# Shaping a nanobody against the chaperone NapD

A phenylalanine on one strand of NapD, a chaperone from Burkholderiales, marks a binding site where hydrophobic side chains mingle with glutamates. The binder is a 120-residue nanobody. The structures and outcomes described here are all predictions, with no measured affinities behind them.

Target sequence: MTLPPTSGSSPPAELAPEIHIAGVLVHCRPAALARVERSVAALERAEPFQSSDDGKLVVVVESASSAGVVETIDAMRELPGVLDVSLVYQHAEPASSLEQEIDP

Starting nanobody: EVQLVESGGGLVQAGGSLRLSCAASGFTSSLRITYWYRQAPGKEREWVAAISLFDGTYYADSVKGRFTISRDNSKNTVYLQMNSLKPEDTAVYYCNVYELSYSLRFSSYWGQGTQVTVSS

Here is the predicted structure of the unmutated complex.
Amino acid sequence: MTLPPTSGSSPPAELAPEIHIAGVLVHCRPAALARVERSVAALERAEPFQSSDDGKLVVVVESASSAGVVETIDAMRELPGVLDVSLVYQHAEPASSLEQEIDP
Amino acid sequence: EVQLVESGGGLVQAGGSLRLSCAASGFTSSLRITYWYRQAPGKEREWVAAISLFDGTYYADSVKGRFTISRDNSKNTVYLQMNSLKPEDTAVYYCNVYELSYSLRFSSYWGQGTQVTVSS
Repeated sequence: MTLPPTSGSSPPAELAPEIHIAGVLVHCRPAALARVERSVAALERAEPFQSSDDGKLVVVVESASSAGVVETIDAMRELPGVLDVSLVYQHAEPASSLEQEIDP
Repeated sequence: EVQLVESGGGLVQAGGSLRLSCAASGFTSSLRITYWYRQAPGKEREWVAAISLFDGTYYADSVKGRFTISRDNSKNTVYLQMNSLKPEDTAVYYCNVYELSYSLRFSSYWGQGTQVTVSS
């Protein structure tokens, strides 16, 4: 990723919105997999991405905030048939790099 | 090999319209975030619009209501429809694509840019 230029005297331009992405592993019993997949697909911020017949489901979560990611993970934990939900990947792009510079 | 090809720039009169295209090839996943940026001479590059993995659309205040971002998955192309163009929209426009792989890793790609010139 090429860093954008940081110099300039113009008024601050609007930065691209942070988009928070999480990869989540959902474990369920194999017999519940189809039901869990449908339930996850019904969530506003989630999309089933890959599944295996042993009851593992990879879900991609997208939100405008980290709180939205957490809420979605918590919702998945409450779905019927879900045994466990693990966050396996998290990314925010583009990051708020201007606010996270090393000190003033 | 991943390629991004931008097109649709040109010279247009104020009040006119252009449609920019960012055509992608060589990607293995359809899960992509696309940003449009622009940079005018002597100015910092600024964000214009974005379309998220799940087709959420976002716009900078300066273009809201005039520009529309959209995606055609059958052509692996993202469009920026620019209406009611103003001289201040004159810039080189760049697409920036983030692809999420099946191994849950993002890769980032930039186009070379397409010039948009709006005359009064």

Numbering runs sequentially along each chain and follows no antibody scheme. NapD residues are labelled "target"; all others belong to the binder.

Initially, L31 in CDR1 and Y102 and L104 in CDR3 gather around that phenylalanine, target F49. CDR2 meets target E62, while Y35 and Y98 hydrogen-bond to target E93. Each step alters the best design so far and is compared with it.

## Step 1: Y98F and S108D

Y98F with S108D ranks far worse. In CDR3, phenylalanine lacks the hydroxyl with which Y98 can bond to target E93, and aspartate puts negative charge at a position with no steady contact. Either might be unwelcome near an acidic surface, but the variant has no reliable pose to inspect.

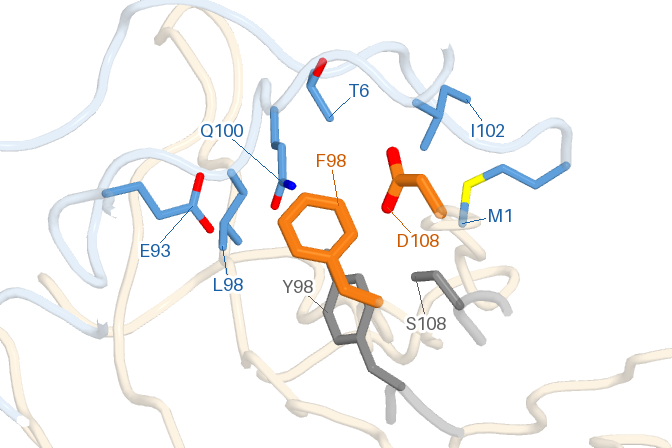
Y98F and S108D with target E93, L98 and Q100; in close-ups, old side chains are gray, new ones orange and target residues blue. The close-ups each come from a single predicted structure, whose polar contacts are dashed; the discussion ignores those that don't recur across predictions.

## Step 2: F54N and Y59R

With F54N and Y59R, predicted affinity is much lower. F54 in CDR2 lies against target A46, E47, V60 and E62, whereas Y59 has no regular partner. The binding mode becomes uncertain, perhaps because small, polar asparagine covers that patch poorly.

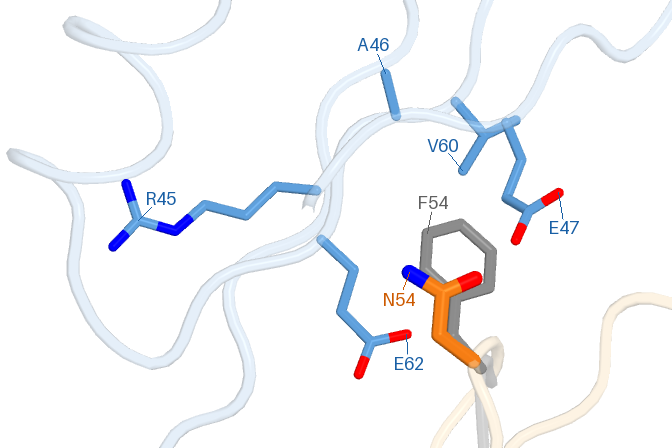
F54N with target A46, E47, V60 and E62.

## Step 3: F54L and Y102L

F54L and Y102L together reduce predicted binding. Both trade a ring for leucine, one on the patch around target A46, the other against target F49 and Q50. Without a dependable pose, their effects cannot be separated.

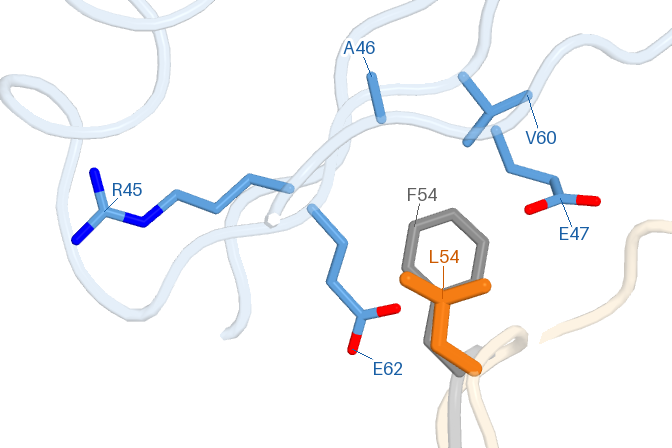
F54L with target A46, E47, V60 and E62.

## Step 4: Y102S and F106Y

The pair Y102S and F106Y is inferior by the score. Serine removes the ring beside target F49, while tyrosine adds a hydroxyl where F106 meets target I21, Y89 and H91. The pose is unresolved, though a second setback involving Y102 suggests its ring is useful.

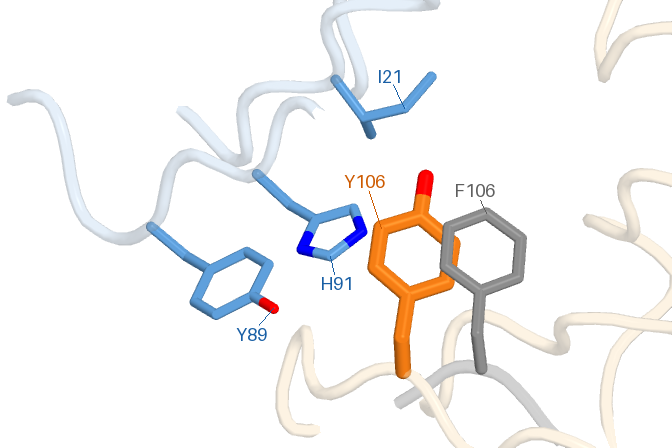
F106Y with target I21, Y89 and H91.

## Step 5: L31P and S52D

L31P with S52D is expected to reduce affinity sharply. Proline constrains CDR1 where leucine touches target F49, and aspartate replaces a hydrogen-bond partner of target E62 with a like charge. Repulsion is plausible, but no trustworthy pose confirms it.

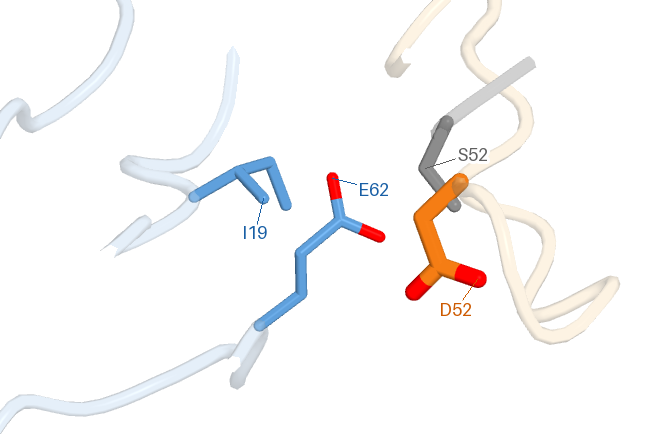
S52D with target I19 and E62.

## Step 6: S30R and G56A

With S30R and G56A, predicted binding is improved. Neither original residue holds a steady contact. Now R30 reaches from CDR1 to form a salt bridge with target E47, while A56 in CDR2 only grazes target E62. The charge pair is the likelier explanation, although neither swap is tried alone. This becomes the best design so far.

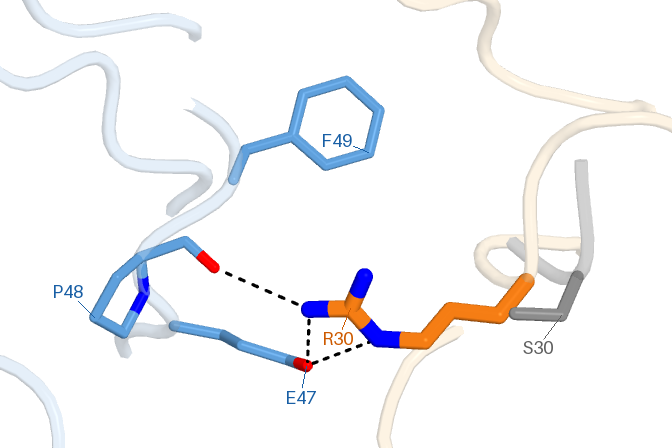
S30R with target E47, P48 and F49.

## Step 7: Y35H and L100S

Combining Y35H and L100S ranks far worse. Histidine shortens the side chain resting on target A16, and serine removes the hydrocarbon that CDR3 sets against target V60. Lost packing may be responsible, but the new geometry is too uncertain to tell.

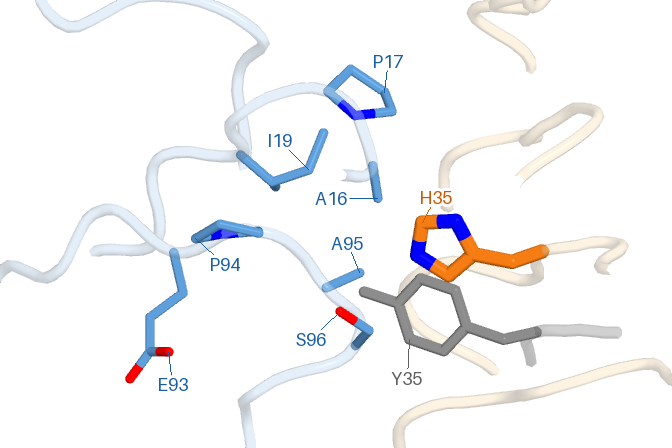
Y35H with target A16, E93 and P94.

## Step 8: F54L and Y98K

For F54L with Y98K, predicted affinity is much higher. L54 loses target V60 but retains target R45, A46, E47 and E62. K98 lies against target E93, as tyrosine did, and adds a salt bridge. Elsewhere, Y35 hydrogen-bonds to that glutamate, and R30 and L31 settle against target E47.

F54L also appears in the setback of step 3, so charge pairing by lysine is the more plausible source of the gain, though the partner swap and background both differ. Both swaps carry forward.

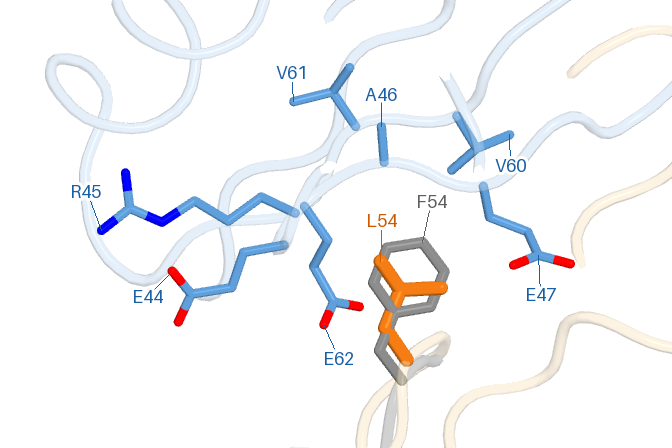
F54L with target R45, A46, E47, V60 and E62.

## Step 9: L104F and F106L

L104F and F106L leave predicted binding essentially unchanged. F104 keeps target F49, V58 and Y89 and adds target G23 and V88. L106 gives up target I21 and Y89, keeps target H91 and reaches target E93. These shifts may offset one another, and the pair is not retained.

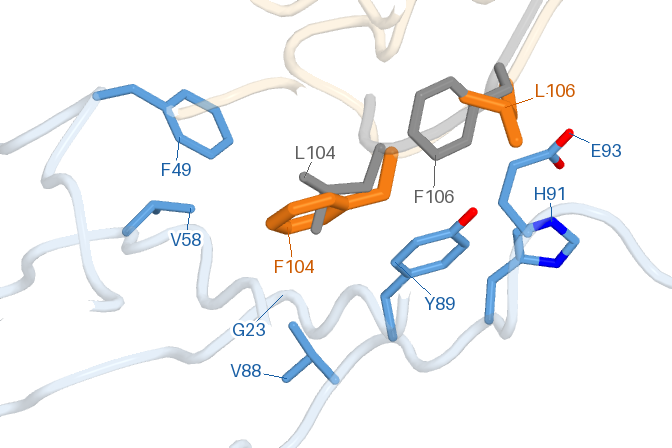
L104F and F106L with target F49, V88, Y89, H91 and E93.

## Step 10: Y58I and L104Y

The design with Y58I and L104Y ranks worse. In CDR2, I58 preserves contact with target P17 and I19. Y104 gains target G23 and V88 and a backbone hydrogen bond to target Y89, but leaves target F49. R30 and L31 also stop packing against target E47, so the losses may outweigh the additions.

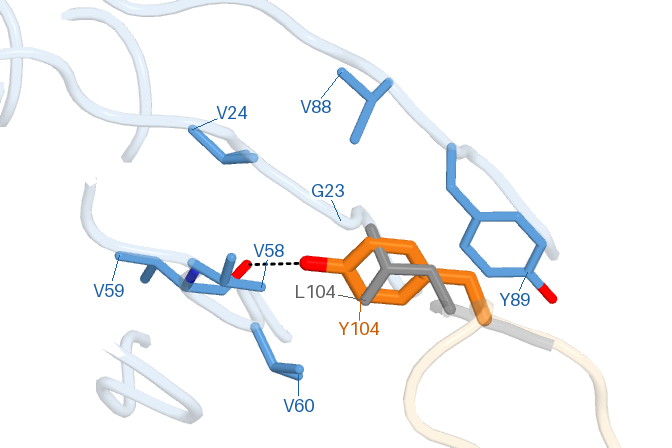
L104Y with target G23, V58, V88 and Y89.

## Step 11: L100G and S108Q

Predicted binding is greatly reduced by L100G with S108Q. Glycine abandons the contacts of L100 with target F49 and V60, while Q108 merely brushes target Q100. R30 shifts toward target F49, yet this apparently cannot make up for an unfilled hydrophobic patch.

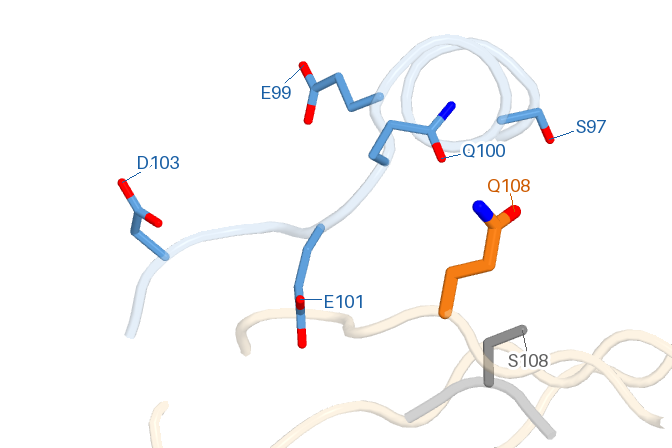
S108Q with target E99, Q100 and E101.

## Step 12: L31Y and L100F

L31Y plus L100F is far inferior by the score. Y31 bonds to the backbone of target P48, while R30 loses its own bond there. Y31 also leaves target V60, and F100 exchanges target F49 for target Y89. The rings may be too bulky for a space that two leucines share.

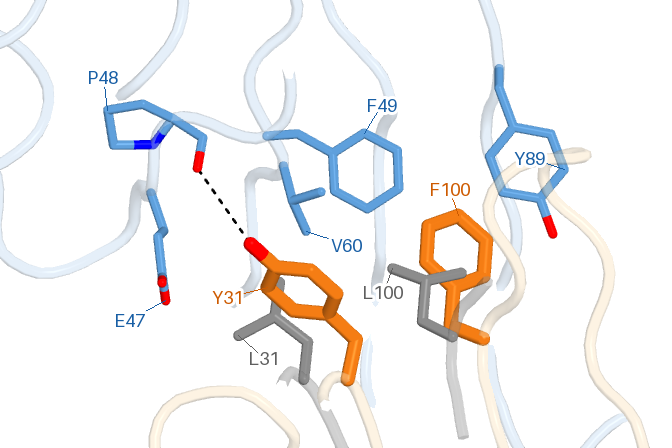
L31Y and L100F with target P48, F49, V60 and Y89.

## Step 13: L104M and F106A

With L104M and F106A, the design ranks far worse. M104 holds target Y89, adding a backbone hydrogen bond, but loses target F49 and V58. A106 no longer reaches target I21 and only skims target Y89 and H91. Thinner hydrophobic coverage beneath CDR3 probably explains the drop.

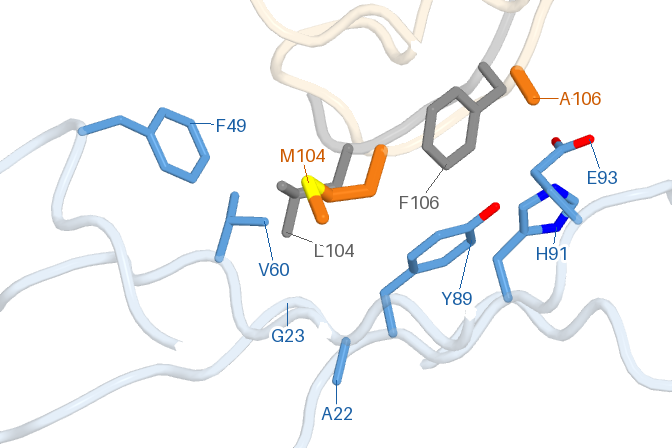
L104M and F106A with target F49, Y89 and H91.

## Step 14: R30K and Y35T

R30K and Y35T are expected to reduce affinity substantially. Lysine keeps the charge but scarcely meets target E47, losing both the salt bridge and the bond to the backbone of target P48. Short T35 loses target A16 and E93, and framework contacts with target E14 and L15 loosen. Reach and shape seem to matter alongside charge.

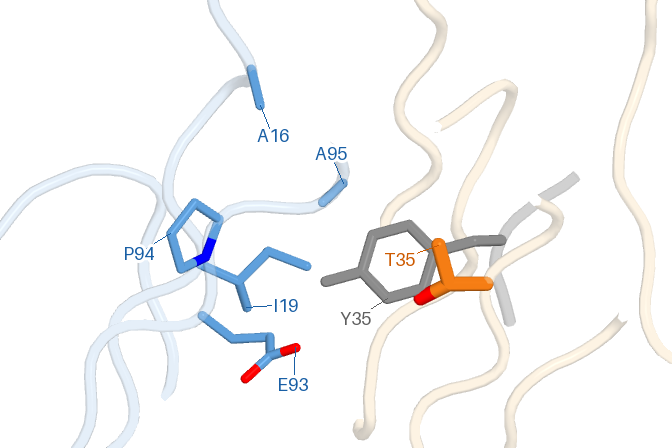
Y35T with target A16, E93 and A95.

## Step 15: I33A and L100F

Predicted affinity is much lower with I33A and L100F. Shrinking I33 in CDR1 removes its contact with target E93. F100 keeps target F49 and V60 and adds target Y89, yet, as in step 12, R30 packing on target E47 and the Y35 bond to target E93 disappear. The ring may disturb the wider fit, although I33A could contribute.

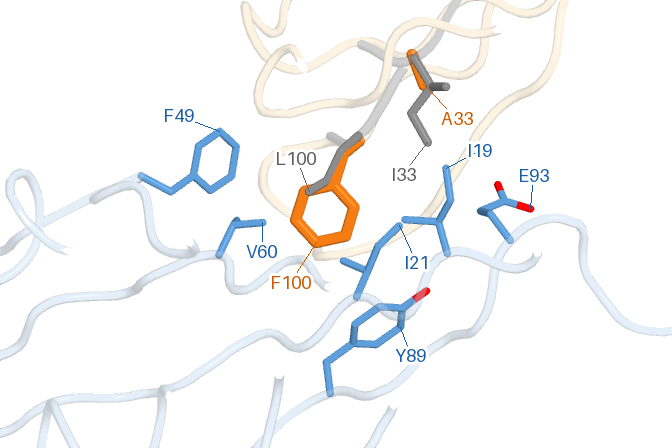
L100F and I33A with target F49, V60, Y89 and E93.

## Step 16: Y58H and F106L

Y58H with F106L ranks better. H58 keeps target P17 but releases target I19. L106 trades target I21, Y89 and H91 for target E93, and L100 gains target Y89, as in step 9. These contacts do not readily explain the improvement, and neither swap is isolated. Both join the best design so far.

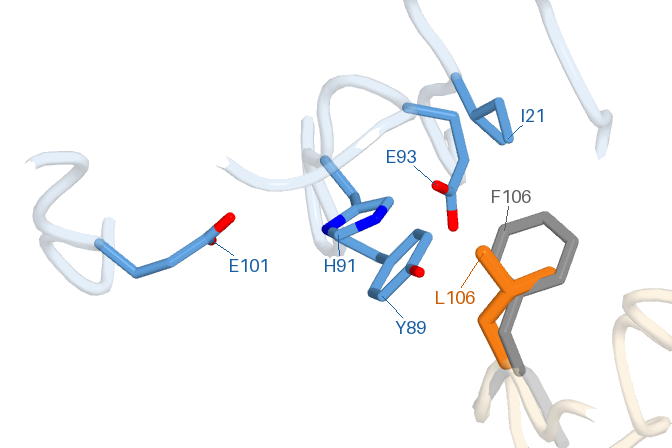
F106L with target I21, Y89, H91 and E93.

## Step 17: L54V and L100V

L54V and L100V strongly reduce predicted binding. V54 leaves target R45, A46 and E47 and hardly touches target E62. V100 loses target Y89 and only grazes target F49 and V60. Valine is hydrophobic, but it appears too short for either surface.

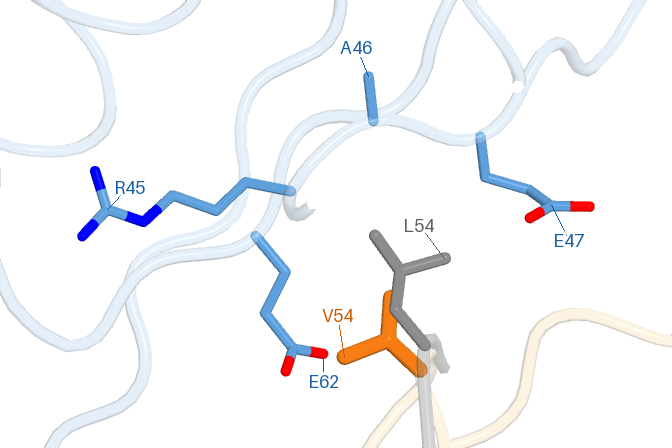
L54V with target R45, A46, E47 and E62.

## Step 18: L54A and Y102F

The combination of L54A and Y102F ranks far worse. A54 offers a backbone hydrogen bond to target E62 in place of all the leucine packing. F102 still rests on target F49 and Q50, though its backbone bond to the latter is gone. The truncation is the likelier cause, in keeping with the asparagine and valine variants.

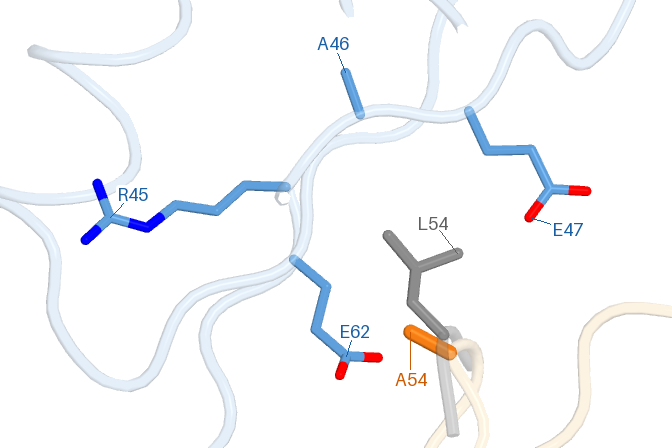
L54A with target R45, A46, E47 and E62.

## The resulting design

The overall best comes from step 16 and carries S30R, F54L, G56A, Y58H, Y98K and F106L. It ranks far better than the start, and its modelled interface is confident.

Final nanobody: EVQLVESGGGLVQAGGSLRLSCAASGFTSRLRITYWYRQAPGKEREWVAAISLLDATHYADSVKGRFTISRDNSKNTVYLQMNSLKPEDTAVYYCNVKELSYSLRLSSYWGQGTQVTVSS

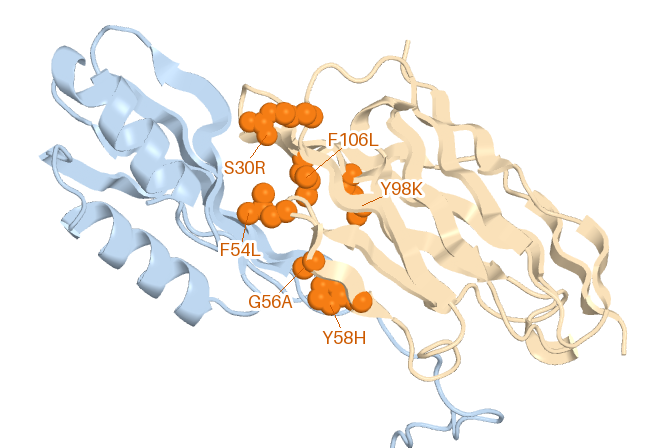
The final complex, with the target pale blue, the binder pale orange and side chains that differ from the start as orange spheres.

## What NapD wants from a binder

The predictions favor a hydrophobic center flanked by positive charges. Leucines at 31, 100 and 104, together with Y102, surround target F49 and cover target V58, V60 and Y89. Arginine at 30 pairs with target E47, and lysine at 98 with target E93.

Around these, the preferred designs keep a hydrophobic side chain at least as large as leucine at 54, with S52 and the L53 backbone bonding to target E62. They also retain I33 and Y35, while framework W47 covers target E14 through P17. Histidine at 58 and leucine at 106 are favored as a pair.

Because every swap has a partner, the cautions are inferences. The predictions discourage small side chains at 35, 54, 100 and 106, phenylalanine at 100, loss of the ring at 102, lysine in place of R30, and added negative charge near the target's glutamates. Extra contacts at one position are no guarantee of higher predicted affinity when neighboring residues lose theirs.